The target is an Asp23/Gls24 family envelope stress response protein from Rubrobacteraceae, possibly a single domain of it. The site spans parts of its helices, strands and loops, and mixes charged side chains with small nonpolar ones. The binder is an antibody Fv. All structures here are models of the target–binder complex, and every binding outcome is a prediction drawn from them.

Target sequence: MAGELLQLARAASRAALAVEGVAALGTGRFAEAATYEGGEKVTGVVVKDGEVEVHVILSYPLPKPVPQIAGEVAERVSSDTGGRRATVVVEDLEVER

Starting Fv: VH: EVQLVESGGGLVQPKGSLKLSCAASGFTFSDYIMNWVRQAPGKGLEWVARIRGKRDDYVTYYADSVKDRFTISRDDSQSMLYLQMNNLKTEDTAMYYCVRRNFDYWGQGTSVTVSS VL: DIQMTQSPASLSASVGETVTITCRASGNIYNGVAWFQQKQGKSPQLLVYNADNLEDGVPSRFSGSGSGTQYSLKINSLQPEDFGSYYCQHRKNVPSTFGGGTKLEIK

The predicted pose of the binder on its target:
């Protein structure tokens, strides 16, 4: 359903951004990482059948190892999207401060 | 120097509304995630809300105790952070602090009293 | 959601003593802990972040330690200005909750 896609994408975005070490969501290499519905856009989230893909930019210096940040993002995104499999793509590091 | 100055506190009746403001200076406000933290008289610290920047579509987060009653917002052009508080309860009585991303800078606080 | 259990709730000590305040997290927080000092009538001040990094300007008599779910703030050779309240906070994720606090009083 149209409203459900955007709601899932927003839930995934909020979940990823709640994890310490995530500086922002990424757009993908060719600006392809987004969800669009009804004139609205959610950057960094691609909703697939049964799966959600999230693109993140991490903070430097890292507060914890990349695999731990990615695992926490995947866990939280999966939990907040009804148990969907979450794939996390780490696009870049960004200097904080 | 970084400064955060809260205002808008006062006495309000239960079920009333109040809007808090925080004026920020000394840093590029639009780059920073911002928080509200409160402290009831004689009690500990409680995180209340967070708002991210424009790049993240101003995504917001709330403590369960205030969810659906409080709204955090910001105006990057004026370097202002806000907290709209609706349906206030006596347990919302506290000093409210404006706090920068990593909790490294805190304002002096503004006092909110919710009482009949 | 991660809960932080801070102990003790209050502590009496003399100038020159060494004290330790502890926090236990309900799940692994991967050194994502900060410590704050709050003096009477003042805003909290950050002392330690990422478990053991001292914030600029904080005296070296303060130190943080721990891992996993157990973290501590140690204050060596207490000074008169160290009396007040102390709080831990986890920063693993939002909500970034605080411990219940420790009131450090002069004996």
């Amino acid at each position: 359903m149209a409203g459900e896609l955007l709601q899932l994408a927003r839930a995934a975005s909020r979940a990823a951004l709640a994890v310490e070490g995530v500086a922002a969501l990424g757009t993908g290499r060719f600006a392809e990482a987004a969800t669009y519905e009804g004139g609205e856009k959610v950057t960094g989230v691609v909703v697939k059948d049964g799966e959600v893909e999230v693109h993140v930019i991490l903070s430097y210096p890292l507060p914890k190892p990349v695999p731990q940040i990615a695992g926490e993002v995947a866990e939280r995104v999966s939990s907040d999207t009804g148990g969907r499999r979450a794939t996390v793509v780490v696009e870049d590091l960004e200097v904080e401060r | 120097e970084v400064q955060l100055v809260e205002s808008g506190g006062g006495l309000v009746q239960p079920k009333g509304s109040l809007k808090l403001s925080c004026a920020a200076s000394g840093f590029t406000f639009s780059d920073y995630i911002m928080n509200w933290v409160r402290q009831a008289p004689g009690k500990g610290l409680e995180w209340v809300a967070r708002i991210r920047g424009k790049r993240d579509d101003y995504v917001t987060y709330y403590a369960d105790s205030v969810k659906d009653r409080f709204t955090i917002s910001r105006d990057d052009s004026q370097s202002m952070l806000y907290l709209q508080m609706n349906n206030l309860k006596t347990e919302d009585t506290a000093m409210y602090y404006c706090v920068r991303r990593n909790f490294d800078y805190w304002g002096q606080g503004t006092s909110v009293t919710v009482s009949s | 959601d991660i809960q932080m259990t801070q102990s003790p709730a209050s502590l009496s000590a003399s100038v020159g003593e060494t004290v330790t305040i502890t926090c236990r997290a309900s799940g692994n927080i991967y050194n994502g802990v900060a410590w704050f000092q709050q003096k009477q009538g003042k805003s909290p001040q950050l002392l330690v972040y990422n478990a053991d990094n001292l914030e600029d300007g904080v005296p070296s008599r303060f130190s943080g330690s721990g891992s996993g779910t157990q973290y501590s703030l140690k204050i060596n050779s207490l000074q008169p200005e160290d009396f007040g309240s102390y709080y831990c906070q986890h920063r693993k994720n939002v909500p970034s909750t605080f411990g219940g606090g420790t009131k450090l009083e002069i004996k």

Heavy and light chain residues carry the prefixes H: and L:, and target residues have none. Numbering is sequential along each chain. At the start, CDR-H2 and the adjoining framework cover R14, L17, A18 and V22–A24 and reach E94. CDR-H3 meets E96, while the light chain contacts A18, E20, K64, Q68, E72 and R76. Each variant is compared with the parent sequence, the best design up to that point.

## Variant 1: L:S96T

L:S96T in CDR-L3 is predicted to boost binding. Neither serine nor threonine holds a target contact, but H:R101 gains packing against E96 and a hydrogen bond to the R97 backbone. The added methyl group may act indirectly, by settling the neighboring loops. The mutation joins the parent sequence.

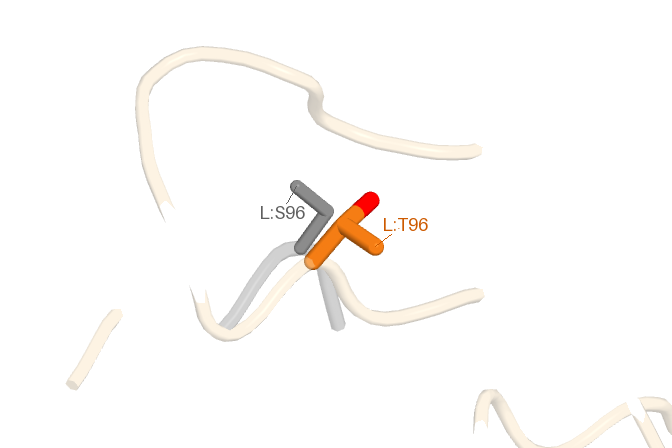
L:S96T, with no target residue near enough to draw; close-ups show old side chains in gray, new ones in orange and target residues in blue. Here and below, any dashes link polar atoms that lie close in one sampled model; the discussion ignores those that don't recur across predictions.

## Variant 2: H:R52I

With H:R52I in CDR-H2, the Fv is less likely to bind, by the model. The arginine lies against L17 and hydrogen-bonds to the backbone of L17, V22 and A23. Isoleucine has no side-chain donors and only grazes L17 and A23. The pose shifts and H:R101 loses E96 and R97, which new packing elsewhere apparently cannot offset. H:R52 stays.

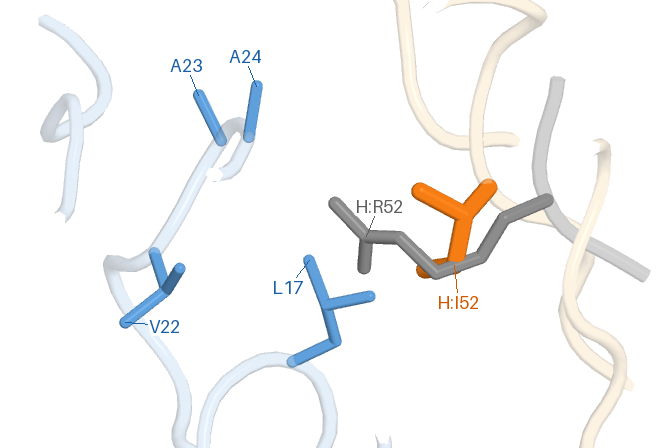
H:R52I beside L17, V22, A23 and A24.

## Variant 3: L:R91E

L:R91E in CDR-L3 ranks lower and is dropped. The arginine just brushes E20, and the glutamate makes no lasting contact. L:Y30 gains packing on K64, but H:R52 loses its bond to V22 and H:R101 loosens from E96 and R97. A negative charge near E20 may be unwelcome.

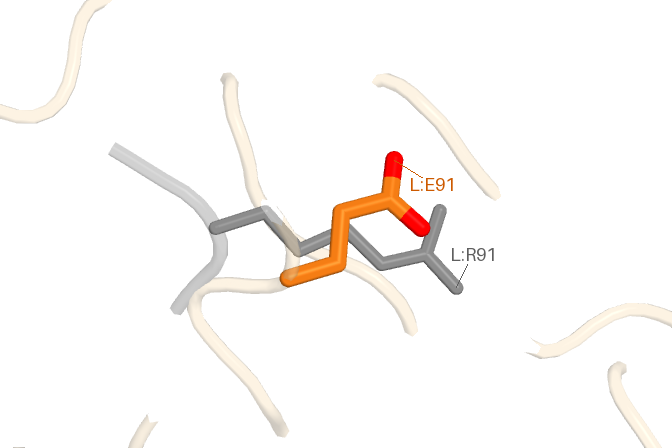
L:R91E, with the old binder laid onto the new pose and no target residue in range.

## Variant 4: H:N102R

H:N102R in CDR-H3 is computed to be favorable and is carried forward. Both side chains make only glancing contact with E96 and R97, so the contacts do not explain the gain. Longer-range attraction to the acidic E96 is one possibility.

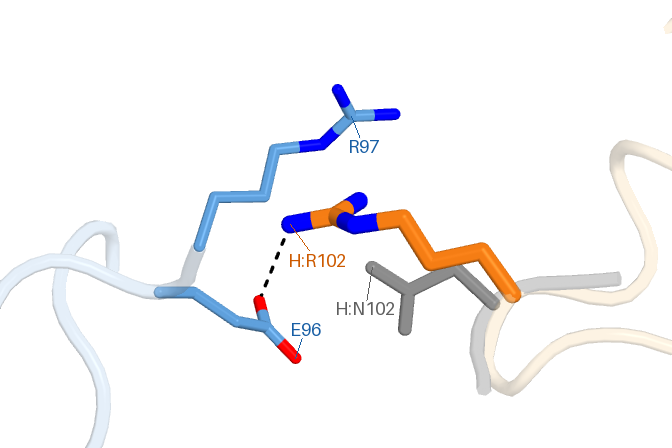
H:N102R near E96 and R97.

## Variant 5: H:R55T and L:R91K

H:R55T with L:R91K is predicted to bind far more weakly. In CDR-H2, H:R55 packs against A24 and forms a salt bridge with E94, and the short, neutral threonine does neither. L:K91 keeps the charge and faint E20 contact of the arginine it replaces. The lost bridge is the likelier cause, though the mutations are not tested separately. Neither is kept.

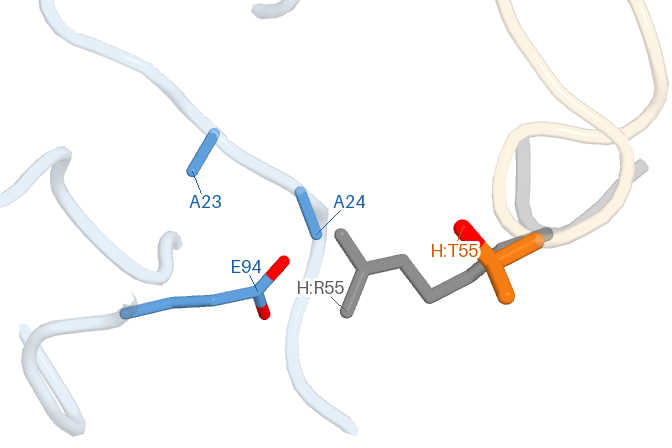
H:R55T with A23, A24 and E94.

## Variant 6: H:R102M and H:D104S

Together, H:R102M and H:D104S in CDR-H3 are predicted to diminish binding. Methionine packs against E96 more closely than arginine does, and L:R91 settles against E20. Position H:104 has no stable target contact either way. Losing the positive charge could matter, as could a change in loop shape. The parent sequence stands.

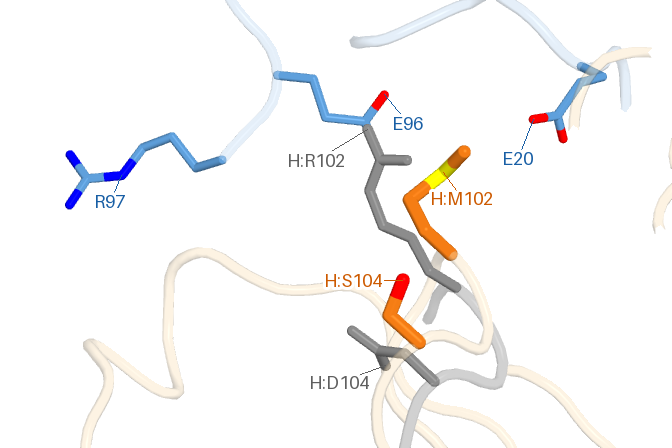
H:R102M and H:D104S with E20, E96 and R97.

## Variant 7: H:R102Y

H:R102Y alone ranks far lower and is discarded. Tyrosine hydrogen-bonds to E96 and packs against E96 and R97, both of which the arginine merely skims. Closer contact therefore does not guarantee a better prediction. A flexible cation may suit this spot better than a neutral ring.

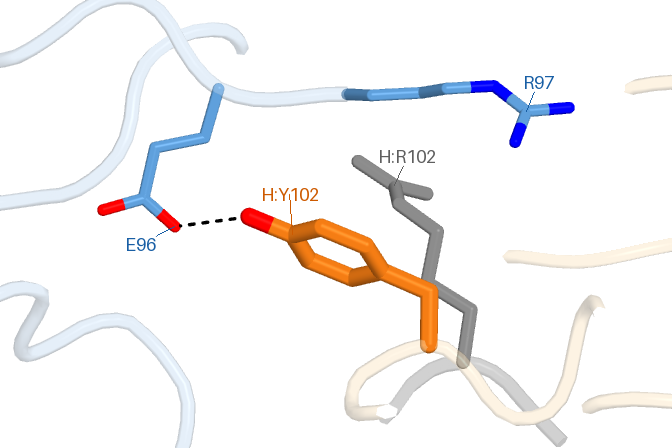
H:R102Y against E96 and R97.

## Variant 8: H:Y32H and H:R52K

The pair H:Y32H and H:R52K is much less likely to bind, by the model, and is set aside. No reliable pose emerges, so the new contacts cannot be read. In the parent sequence, H:Y32 of CDR-H1 hardly reaches R97, whereas H:R52 grips the target backbone. Lysine keeps the charge but lacks arginine's broad array of donors, a plausible cause, although the histidine may contribute.

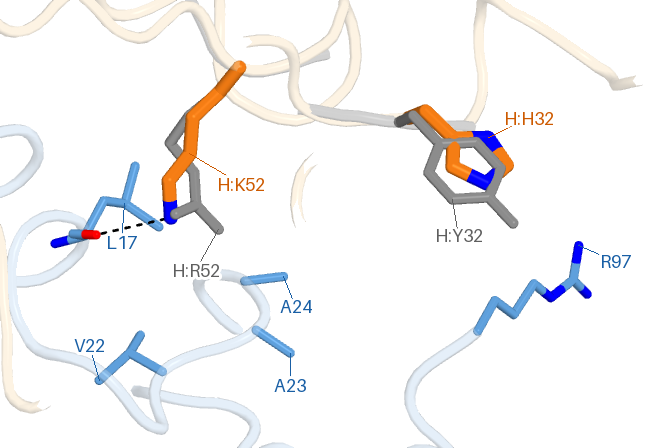
H:R52K and H:Y32H with L17, V22, A23, A24 and R97.

## Variant 9: H:G53R and H:V59L

Combining H:G53R and H:V59L in CDR-H2 is predicted to boost binding. Where glycine makes no contact, arginine hydrogen-bonds to the A23 backbone. Leucine trades valine's packing on R14 for light contact with S13, R14 and L17. H:R55 comes off A24, and H:Y61 loses its bond to A18. The new arginine looks the likelier contributor, but is not isolated. Both enter the parent sequence.

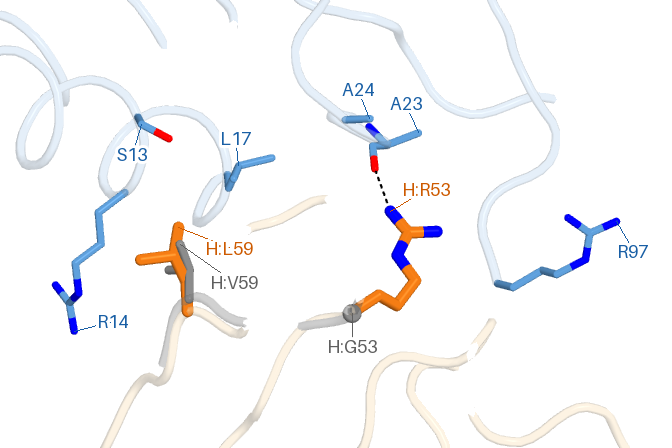
H:V59L and H:G53R with S13, R14, L17, A23, A24 and R97.

## Variant 10: H:R101D

H:R101D in CDR-H3 is computed to be unfavorable. The arginine now forms salt bridges with E20 and E96 and packs against E96 and R97. Aspartate loses all of this and is probably repelled by the glutamates. H:R101 is retained.

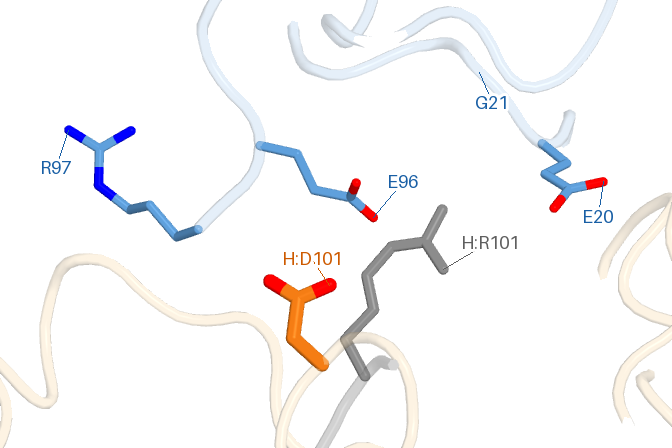
H:R101D with E20, G21, E96 and R97.

## Variant 11: L:D52N

L:D52N in CDR-L2 leaves predicted binding about the same. Neither residue engages the target, and removing this charge seems to matter little. The parent sequence keeps its aspartate.

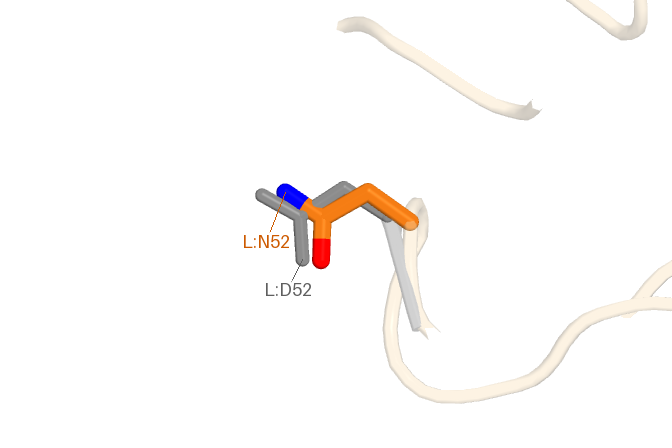
L:D52N, with no target residue close enough to show.

## Variant 12: H:D56N and L:E55A

With H:D56N and L:E55A, the Fv is predicted to bind more tightly. In CDR-H2, aspartate only grazes L17, A23 and A24, while asparagine packs against L17 and hydrogen-bonds to the A23 backbone, plausibly through its amide donor. Position L:55 in CDR-L2 has no steady contact before or after.

H:R52 gains a bond to V22 and a salt bridge with E96, and H:R53 packs against E96. Packing of H:R101 on R97 and of L:N50 on P63 is lost. Each mutation removes a negative charge, so either could help at this acidic site. Both are carried forward.

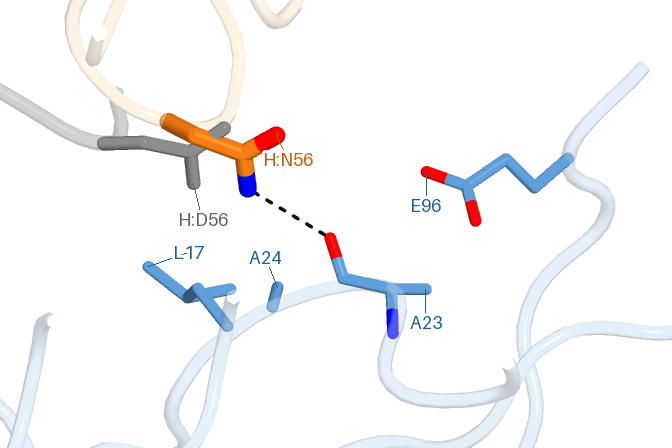
H:D56N with L17, A23, A24 and E96.

## Variant 13: L:R91Y

L:R91Y is predicted to diminish binding and is not adopted. Tyrosine packs against E20, which arginine only brushes. As with glutamate here, the positive charge is lost, and it may be worth more than the added packing.

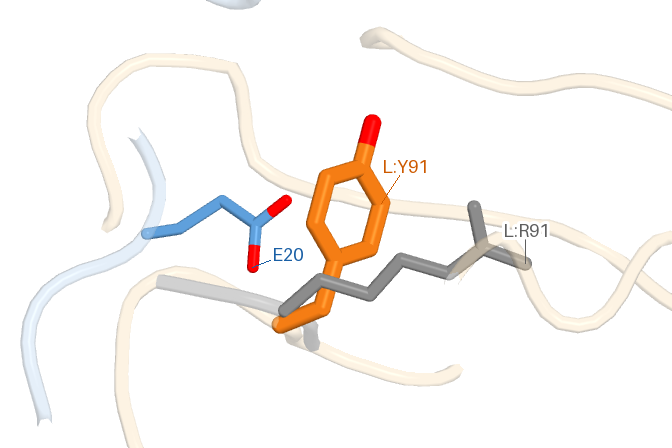
L:R91Y beside E20.

## Variant 14: H:R102N and L:D52N

Reverting with H:R102N while adding L:D52N ranks lower. H:R102 by now hydrogen-bonds to the E96 backbone and packs against R97, whereas asparagine only skims E20. L:N52 again makes no contact. Since L:D52N was neutral on an earlier parent sequence, the reversion probably accounts for the decline. Neither is kept.

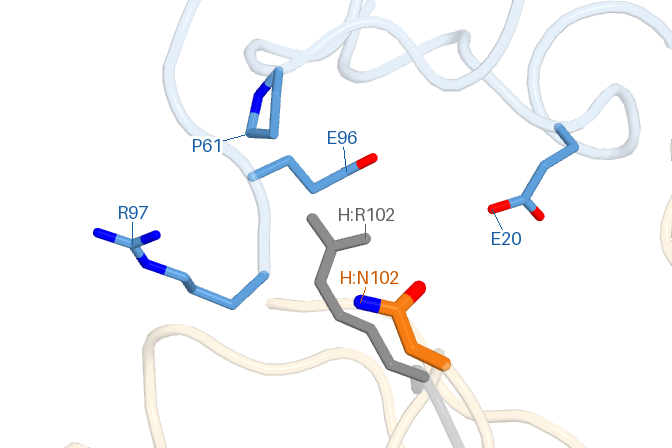
H:R102N with E20, P61, E96 and R97.

## Variant 15: H:L59Y and L:Y30V

H:L59Y plus L:Y30V is computed to be unfavorable. H:Y59 keeps leucine's packing on R14 and L17 and adds packing and a hydrogen bond with S13, but H:Y61 loses its bond to A18. In CDR-L1, valine lies against K64 and Q68, where tyrosine covers Q68 and E72. Crowding at H:59 or lost contact with E72 could be responsible. The parent sequence is unchanged.

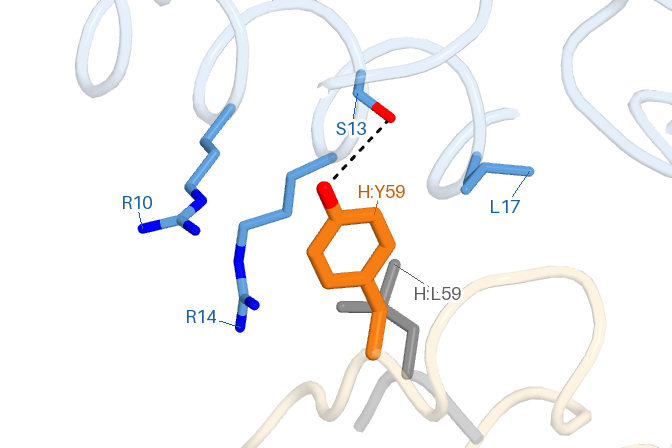
H:L59Y with R10, S13, R14 and L17.

## Variant 16: H:R53G and H:L59V

The double reversion H:R53G and H:L59V is predicted to bind more weakly. Valine packs against R14 and L17 just as leucine does, but glycine gives up the salt bridges that H:R53 now makes with E94 and E96. H:R52 also loses its bridge to E96, and H:R101 its bridge to E20 and bond to the E96 backbone, while H:N56 gains packing on A24. This suggests that H:R53 supports a wider polar network. Both parent residues stay.

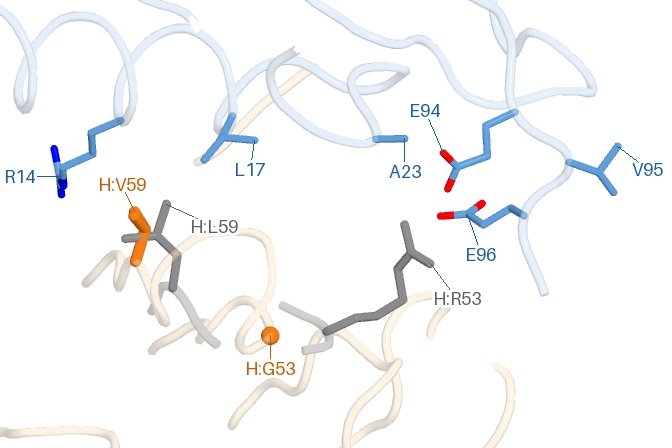
H:L59V and H:R53G with R14, L17, A23, E94, V95 and E96.

## Variant 17: H:R53G and H:R102K

Pairing H:R53G with H:R102K ranks far lower and is not retained. The H:R53 salt bridges vanish again, along with the same H:R52 and H:R101 contacts. Lysine packs against E96 but lacks arginine's backbone bond and R97 packing. The drop is steeper than in variant 16, hinting that charge alone is insufficient at H:102, although the variants also differ at H:59.

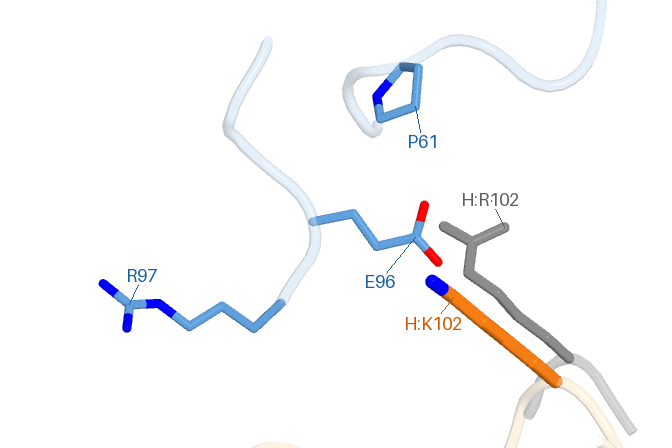
H:R102K with P61, E96 and R97.

## The best design and what the target wants

Variant 12 is the best overall, ranking far higher than the start with a confidently modeled interface. It carries H:G53R, H:D56N, H:V59L, H:N102R, L:E55A and L:S96T.

Final Fv: VH: EVQLVESGGGLVQPKGSLKLSCAASGFTFSDYIMNWVRQAPGKGLEWVARIRRKRNDYLTYYADSVKDRFTISRDDSQSMLYLQMNNLKTEDTAMYYCVRRRFDYWGQGTSVTVSS VL: DIQMTQSPASLSASVGETVTITCRASGNIYNGVAWFQQKQGKSPQLLVYNADNLADGVPSRFSGSGSGTQYSLKINSLQPEDFGSYYCQHRKNVPTTFGGGTKLEIK

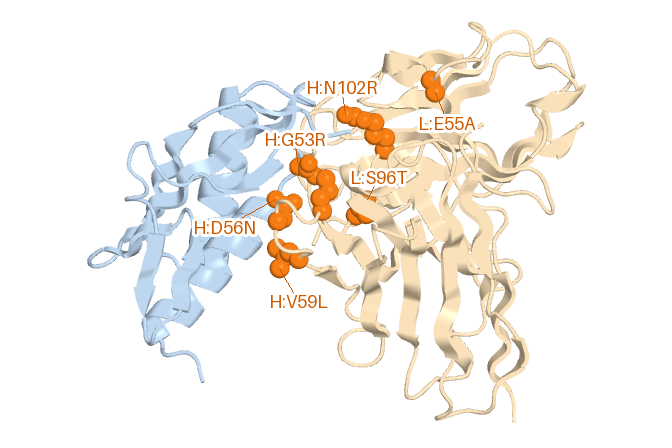
The final complex, with the target in pale blue, the binder in pale orange and the changed side chains as orange spheres.

The predictions favor arginines facing the acidic E20, E94 and E96: H:R53 and H:R55 at E94, H:R52 and H:R53 at E96, and H:R101 between E20 and E96. Arginine is also preferred at H:102 and L:91, even where direct contact is slight. The target backbone at L17, V22 and A23 suits hydrogen-bond donors, supplied by H:R52 and H:N56.

The best model has an aliphatic residue at H:59 against R14 and L17, tyrosine at L:30 against Q68 and E72, and threonine at L:96, which seems to help indirectly. H:T60, H:Y61, L:K92 and L:V94 also carry the interface, largely through backbone hydrogen bonds and the L:K92 salt bridge with E72, but are never varied.

The predictions disfavor acidic residues near the target's glutamates and trading these arginines for neutral side chains, even ones that pack more closely. Lysine is a doubtful substitute: every variant that introduces it ranks far lower, though always alongside another mutation.